The target is a helix-hairpin-helix DNA-binding motif class 1 domain-containing protein from an Acidobacteriota bacterium.

Target sequence: MDNLSIARLFANIGDLLELKGENTFKIRAYRAAADIIGHASEPFAELNTEELLAIPGIGKAIAEKIREIAETGRLTFHQKLLGEFPTTILDLLHLQGVGPKTVALLYQGLGLGSIDELEIAATEGRLSSLPGLGPKKEQLILTAVARHRQGEGRPLRRTAT

Starting minibinder sequence: SKEELIMILDIYYELLKLSQNYASDDAEISEKEQEAFDRLFEITEKELDKAIIEEIKEEKKNR

Computed backbone of the complex, before any changes:
């Protein structure tokens, strides 16, 4: 598994932990690890534990997870964490301009686990019932959905609404 | 200076390694510990940004 794939896996963990409302240390640890791995030139999957621990910012907990990924092609912690959410939750996390804290509000407060559900709820004005979500943020979410659908490779553009 | 940038980077990376002790599935952190570490990261990240900006200015000045 190449460094970019490992980095994406750690970045996804950081996003899912934020979705759960985990403490910032856990979130930061995984996001920082993703950044270190994603900018490194040496292939992390080929490094032993001692070599990994010599890398600035990589401690024992992250090194052990890198070794599991290198040896098995997956990470049990990541698989368990994904299993706590609908399979479509990653689509919500990928919306530009919509952060994991907002996705957590949408998921926990209204049960919205997909882009289609989010679009319907936002169009009906239901998001403003959530704390910290006003009409302006609801419109930003609709804009983010529209941009995402355009990025899915369809030739027709959406209007500026 | 370069020396200040390296020192701040070392501190930042050591904070990252320490925070990983709380990244395990079973780890617990008190609210007080979390608040202290959040402040340490905030301070360190601000000092790192300042040091990076200063080094960019010094390189432009020396060109």
């Amino acid at each position: 598994m190449d460094n970019l794939s490992i980095a994406r896996l750690f970045a996804n963990i950081g996003d899912l932990l934020e979705l759960k409302g985990e403490n910032t240390f856990k979130i930061r640890a995984y996001r920082a690890a993703a950044d270190i791995i994603g900018h490194a030139s040496e292939p992390f999957a080929e490094l032993n534990t001692e070599e990994l621990l010599a890398i600035p910012g990589i401690g024992k907990a992250i090194a052990e997870k890198i070794r599991e990924i290198a040896e098995t092609g997956r990470l049990t912690f990541h698989q368990k964490l994904l299993g706590e959410f609908p399979t479509t939750i990653l689509d919500l996390l990928h919306l530009q301009g919509v952060g994991p804290k907002t996705v957590a509000l949408l998921y926990q407060g209204l049960g919205l686990g997909s882009i289609d559900e989010l679009e319907i709820a936002a169009t009906e004005g239901r998001l403003s019932s959530l704390p910290g979500l006003g009409p302006k943020k609801e419109q930003l979410i609709l804009t983010a959905v529209a941009r995402h659908r355009q990025g899915e490779g369809r030739p027709l553009r959406r209007t500026a609404t | 200076s370069k020396e200040e940038l390296i020192m701040i980077l070392d501190i930042y990376y050591e904070l990252l390694k320490l925070s990983q002790n709380y990244a395990s599935d079973d780890a617990e952190i008190s609210e007080k510990e979390q608040e202290a570490f959040d402040r340490l990261f905030e301070i360190t990240e601000k000092e790192l940004d300042k040091a990076i900006i200063e080094e960019i200015k010094e390189e432009k000045k020396n060109r």

All structures and binding effects described here are predicted by computer, not measured in a laboratory.

The starting binder is the first template. What happens when it takes the swaps L to S at position 16, D to S at position 38 and F to V at position 41?

Result: The mutant is predicted to destabilize the complex and is dropped. In the template, L16 on helix 1 rests against target A32, while on helix 2, F41 covers target F25 and R28 and D38 grazes target T24 and R28. The mutant cannot be placed reliably, perhaps because smaller side chains bury less hydrophobic surface.

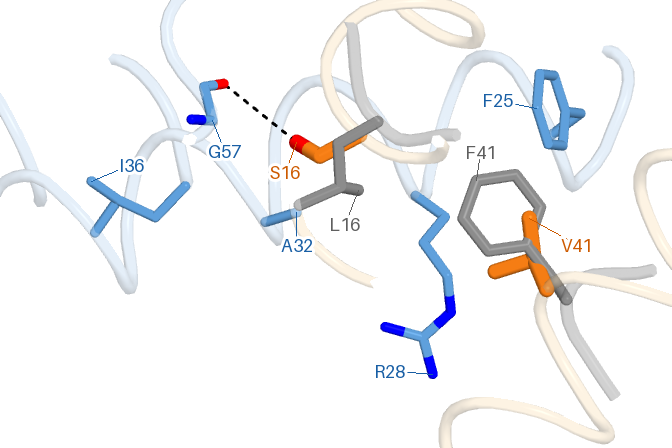
L to S at position 16 and F to V at position 41 near target F25, R28 and A32, with old side chains gray, new ones orange and target residues blue. Here and below, any dashes link polar atoms that lie close in one sampled model; the discussion ignores those that don't recur across predictions.

How does the binder respond to A to K at position 23 and E to A at position 45?

Result: Binding is predicted to weaken greatly, so the template stays. Binder A23, on helix 1, touches target Y30 and hydrogen-bonds to it through its own backbone; E45, on helix 2, forms a salt bridge with target R28. No dependable pose emerges. Lysine may bring charge into a largely nonpolar site, though the lost bridge could also contribute.

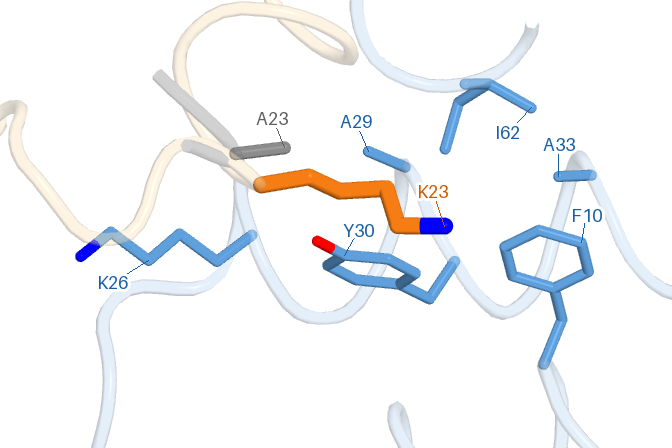
A to K at position 23, overlaid on the template's pose, near target K26, A29 and Y30.

What about Q to R at position 20 with A to I at position 23?

Result: This pair is predicted to destabilize the complex severely and is discarded. Binder Q20, on helix 1, hydrogen-bonds to the backbone of target loop residues G57 and G59 and touches I62. The mutant's pose is uncertain, but long, positive arginine may fit that site poorly. The isoleucine's share is unknown.

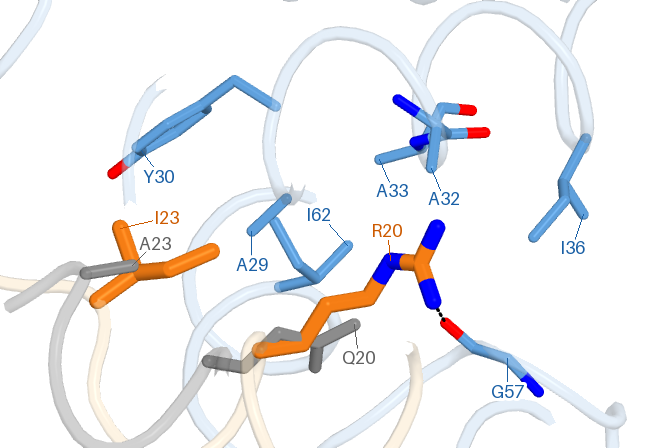
Q to R at position 20 and A to I at position 23, near target Y30, G57 and I62.

What follows from Y to N at position 13, Q to E at position 34 and D to E at position 38?

Result: Predicted binding is essentially unchanged, and the template stands. On helix 1, N13 touches target P56 and G57 as tyrosine did, suggesting that the ring is dispensable. On helix 2, E34 keeps target N23 and adds F25, while E38 makes no lasting contact.

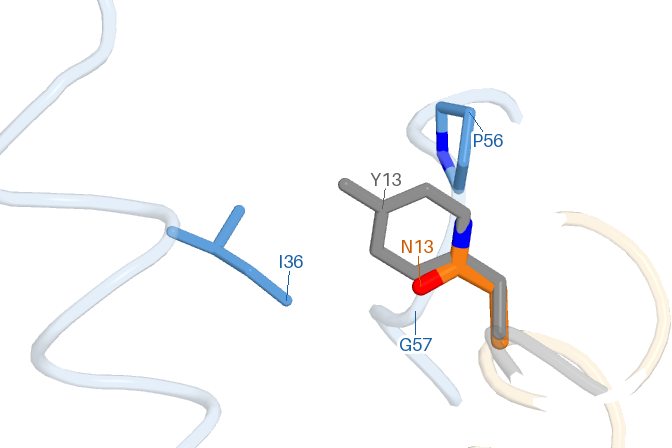
Y to N at position 13, beside target I36, P56 and G57.

How does a mutant fare with K to R at position 17, A to V at position 23, F to L at position 37 and E to G at position 45?

Result: It is predicted to stabilize the complex and becomes the template. V23 extends alanine's contact with target Y30 to K26 and A61, plausibly filling spare room. L37, on helix 2, still meets target F25, while R17, on helix 1, touches target I58 where lysine spanned G57 to G59. The gain comes despite losing the salt bridge to target R28, so that bridge is not essential.

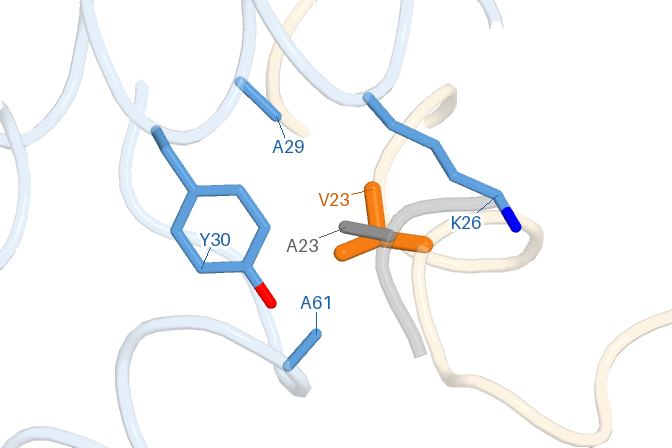
A to V at position 23, among target K26, A29, Y30 and A61.

What is the effect of Y to H at position 13 and D to N at position 38?

Result: Together they are predicted to strengthen binding, and both are kept. H13 retains target P56 and G57 but lets go of I36. Where aspartate only brushed target T24, N38 hydrogen-bonds to target N23 and the backbone of F25. Its amide can donate as well as accept hydrogen bonds, which may explain the gain.

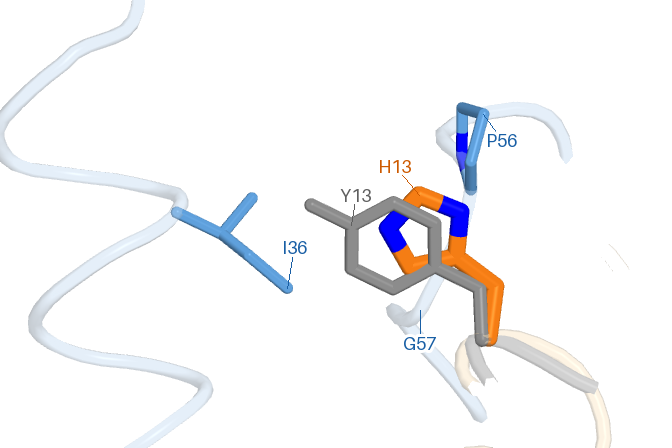
Y to H at position 13, next to target I36, P56 and G57.

Where do Q to A at position 34 and E to D at position 42 lead?

Result: The predicted stability of the complex holds about level, and neither swap is kept. A34 gives up glutamine's hydrogen bond to target N23 but still touches F25. D42, on helix 2, gains a salt bridge to target R28 that glutamate lacked. These changes may offset each other, or both may matter little.

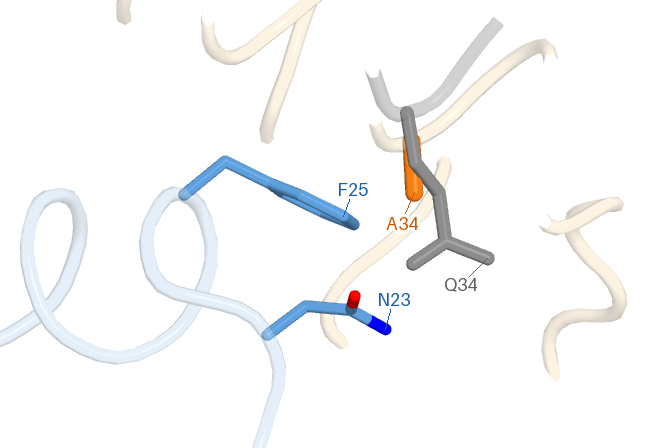
Q to A at position 34, beside target N23 and F25.

What comes of I to V at position 29, L to F at position 37 and F to M at position 41?

Result: A large weakening of binding is predicted, leaving the template in place. All three original side chains press on target F25. F37 still does, but V29, in the binder's loop, only skims it, and M41 keeps just target R28. Thinner cover over the target's aromatic ring is a likely cause.

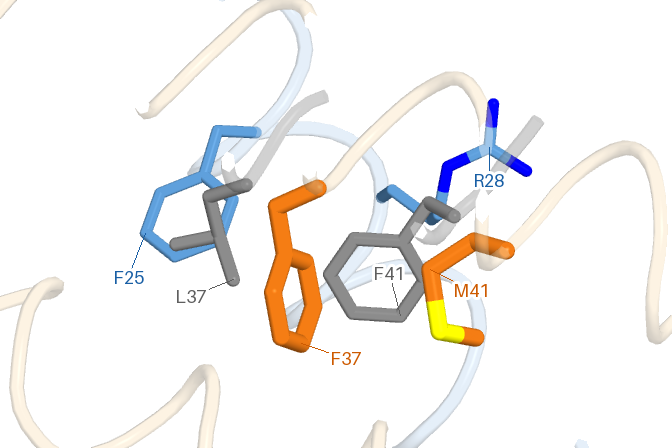
F to M at position 41 and L to F at position 37, with target F25 and R28.

How do H to N at position 13 and R to K at position 17 compare with the template?

Result: They are predicted to leave binding much the same and are not adopted. N13 keeps target P56 and G57. In this template, R17 hydrogen-bonds to the backbone of target L53, I55 and I58. Lysine keeps only the L53 bond but lies along P56 through G59, possibly trading hydrogen bonds for packing.

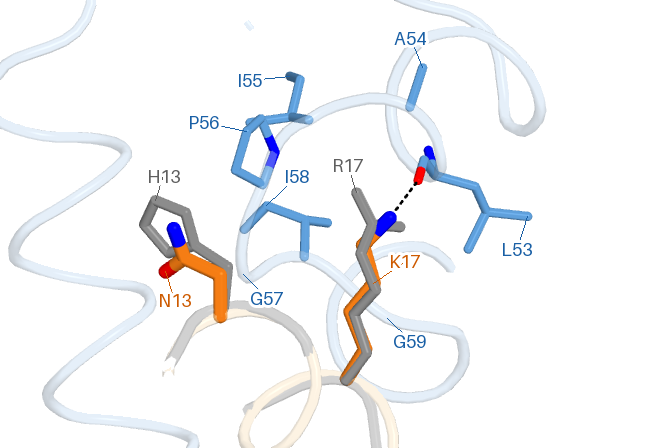
R to K at position 17 and H to N at position 13, along target L53 through G59.

What happens with Y to L at position 12, R to K at position 17 and Q to N at position 20?

Result: The complex is predicted to be strongly destabilized; the template remains. No trustworthy pose is found. Lysine was just tolerated, and Y12, on helix 1, hardly reaches target A32. Suspicion therefore falls on N20, whose shorter amide may miss glutamine's bonds to the backbone of target G57 and G59.

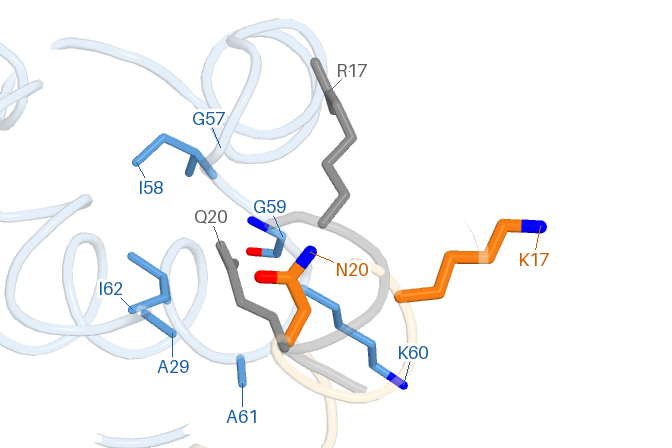
Q to N at position 20 and R to K at position 17, near target G57 through I62.

What do S to A at position 19, V to M at position 23 and Q to A at position 34 do together?

Result: This mutant is predicted to strengthen binding and takes over as the template. On helix 1, A19 settles against target F25, which serine only grazed. M23 reaches target K26, A29, Y30 and A61, where valine touches F25 and K26. Better nonpolar packing probably outweighs the hydrogen bond to target N23 lost at position 34.

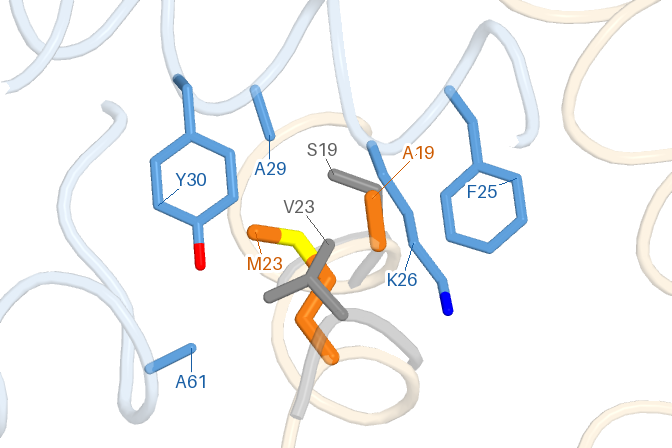
V to M at position 23 and S to A at position 19, with target F25, K26, A29, Y30 and A61.

How does the complex respond to Q to D at position 20, I to V at position 29 and G to E at position 45?

Result: The swaps are predicted to stabilize it, and all three carry forward. Glutamine bonds to the backbone of target G57, G59 and I62; D20 bonds instead to that of K60, A61 and I62. These residues begin a helix, whose exposed NH groups should suit a short, negative side chain. E45 restores the salt bridge to target R28 and V29 maintains contact with F25, so the credit may be shared.

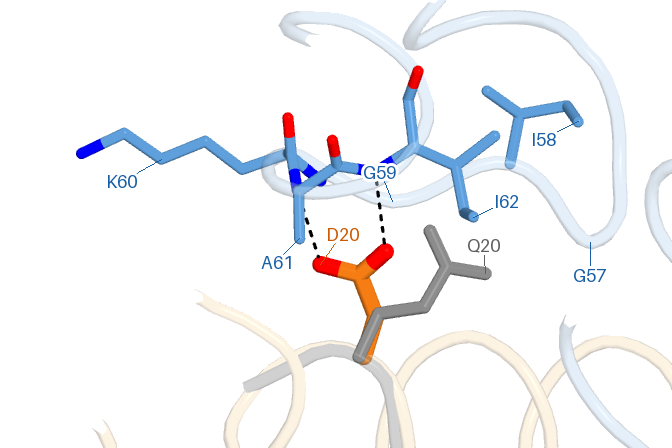
Q to D at position 20, beside target G57 through I62.

What about Y to F at position 12 and R to Y at position 17?

Result: Little change in binding is predicted, so the template is retained. F12 sits more firmly on target A32. Y17 replaces arginine's backbone bonds to target L53, I55 and I58 with one to G57 and leans on G57 and I58. Position 17 apparently manages without a positive charge.

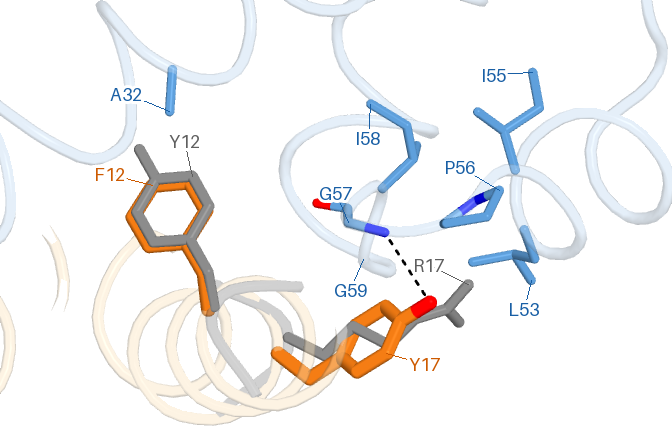
R to Y at position 17 and Y to F at position 12, near target A32, G57 and I58.

What follows from D to L at position 20, M to R at position 23, V to M at position 29 and E to W at position 45?

Result: They are predicted to weaken binding drastically and are rejected. The pose is unresolved, but leucine's side chain cannot make aspartate's hydrogen bonds, and arginine puts charge where methionine meets target A29, Y30 and I62. The other swaps enlarge residues facing target F25 and R28, so no single cause can be named.

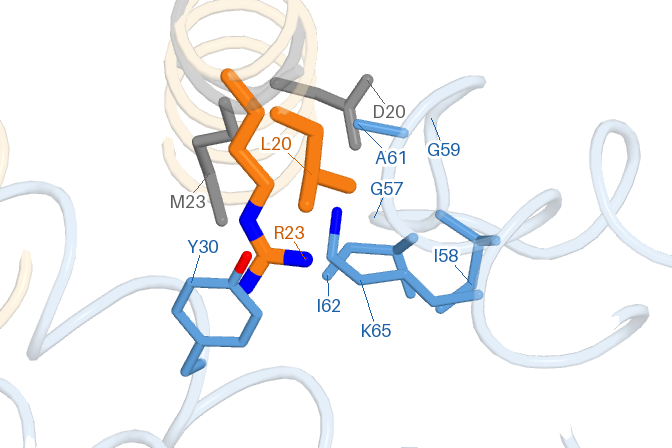
M to R at position 23 and D to L at position 20, overlaid on the template's pose, near target Y30, G59 and I62.

How does the binder fare with D to E at position 20, A to L at position 34 and L to D at position 37?

Result: Major destabilization of the complex is predicted, and the template holds. There is no reliable pose to inspect. Binder A34 and L37 both rest on target F25, where added bulk or a carboxylate may fit badly. Glutamate may also be too long for the site at target K60 through I62.

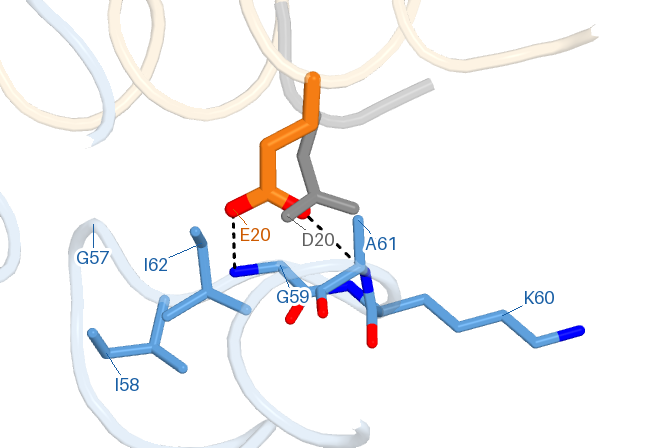
D to E at position 20, near target G59, K60, A61 and I62.

What is the effect of L to W at position 16, S to F at position 24 and A to L at position 34?

Result: Binding is predicted to weaken sharply, so none is kept. Binder L16 nestles against target A29, A32 and G57, loop residue S24 skims target A61, and A34 meets target F25. The mutant has no convincing pose; with every swap adding bulk, crowding is plausible.

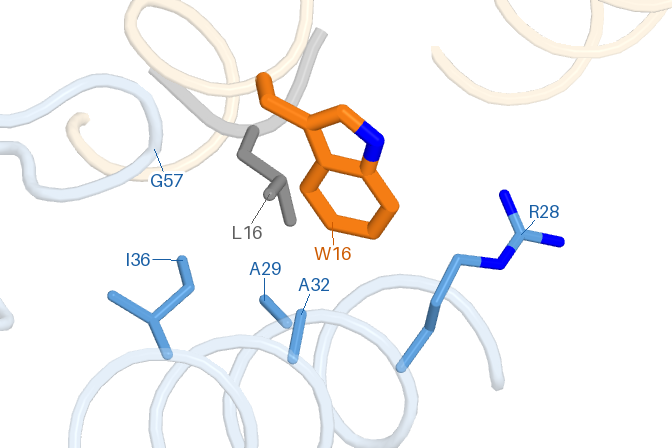
L to W at position 16, near target A29, A32 and G57.

What comes of V to Q at position 29, N to S at position 38 and E to T at position 45?

Result: The mutant is predicted to destabilize the complex greatly and is set aside. Q29 still touches target F25, though with a more polar side chain. S38 loses asparagine's bond to the F25 backbone, and T45 loses the salt bridge to target R28. Since an earlier template managed without that bridge, the other two swaps may matter more.

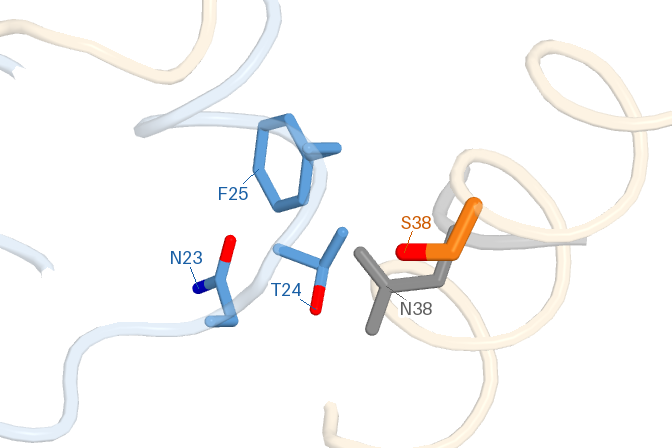
N to S at position 38, beside target N23, T24 and F25.

What happens with A to L at position 19 and D to E at position 20?

Result: Predicted binding is much weaker, and the template stays. L19 touches target R28 and A29 as well as F25, and E20 bonds to the target backbone from G59 through I62. However, binder L16 trades target A29 and A32 for I36, and V29 leaves F25. The larger side chains may shift the binder, though the contacts alone do not explain so large a loss.

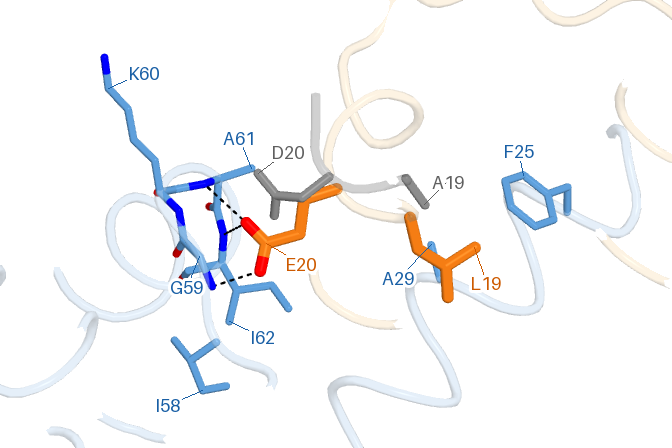
D to E at position 20 and A to L at position 19, with target F25, A29 and G59 through I62.

The best design overall is the template that introduced D20, V29 and the restored E45. It has a confidently modelled interface and is predicted to bind far more strongly than the starting binder.

Final sequence: SKEELIMILDIYHELLRLADNYMSDDAEVSEKEAEALNRLFEITEKELDKAIIEEIKEEKKNR

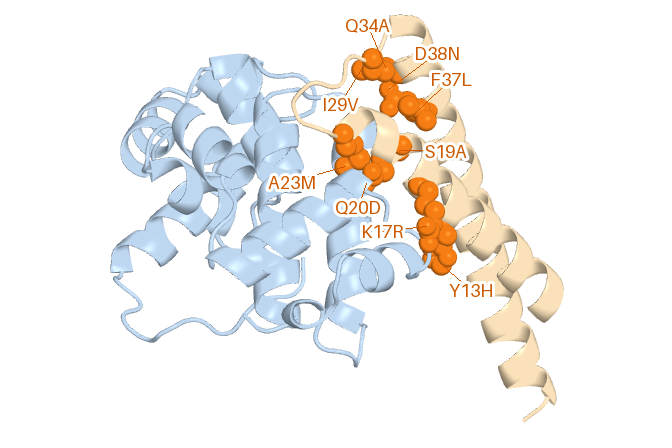
The final complex, with the target pale blue, the binder pale orange and side chains that differ from the start as orange spheres.

Against this target, the predictions favor enclosing F25 with binder A19, Y22, V29, A34, L37 and F41, while binder N38 hydrogen-bonds to its backbone. They favor leucine at position 16 against target A29 and A32, and flexible, nonpolar methionine at position 23 against target A29, Y30 and I62. Aspartate is preferred at position 20, bonding to the backbone of target K60 through I62. Glutamate at position 45 pairs with target R28 but appears optional, and positions 13 and 17, along the target's loop, tolerate several side chains capable of hydrogen bonding.

Because the swaps come in groups, the cautions are inferences. The predictions disfavor positive charge at binder positions 20 and 23, glutamate, asparagine or leucine at 20, added bulk at 16, 19 and 34, serine at 16 or 38, an acid at 37, and giving up the aromatic ring at 41.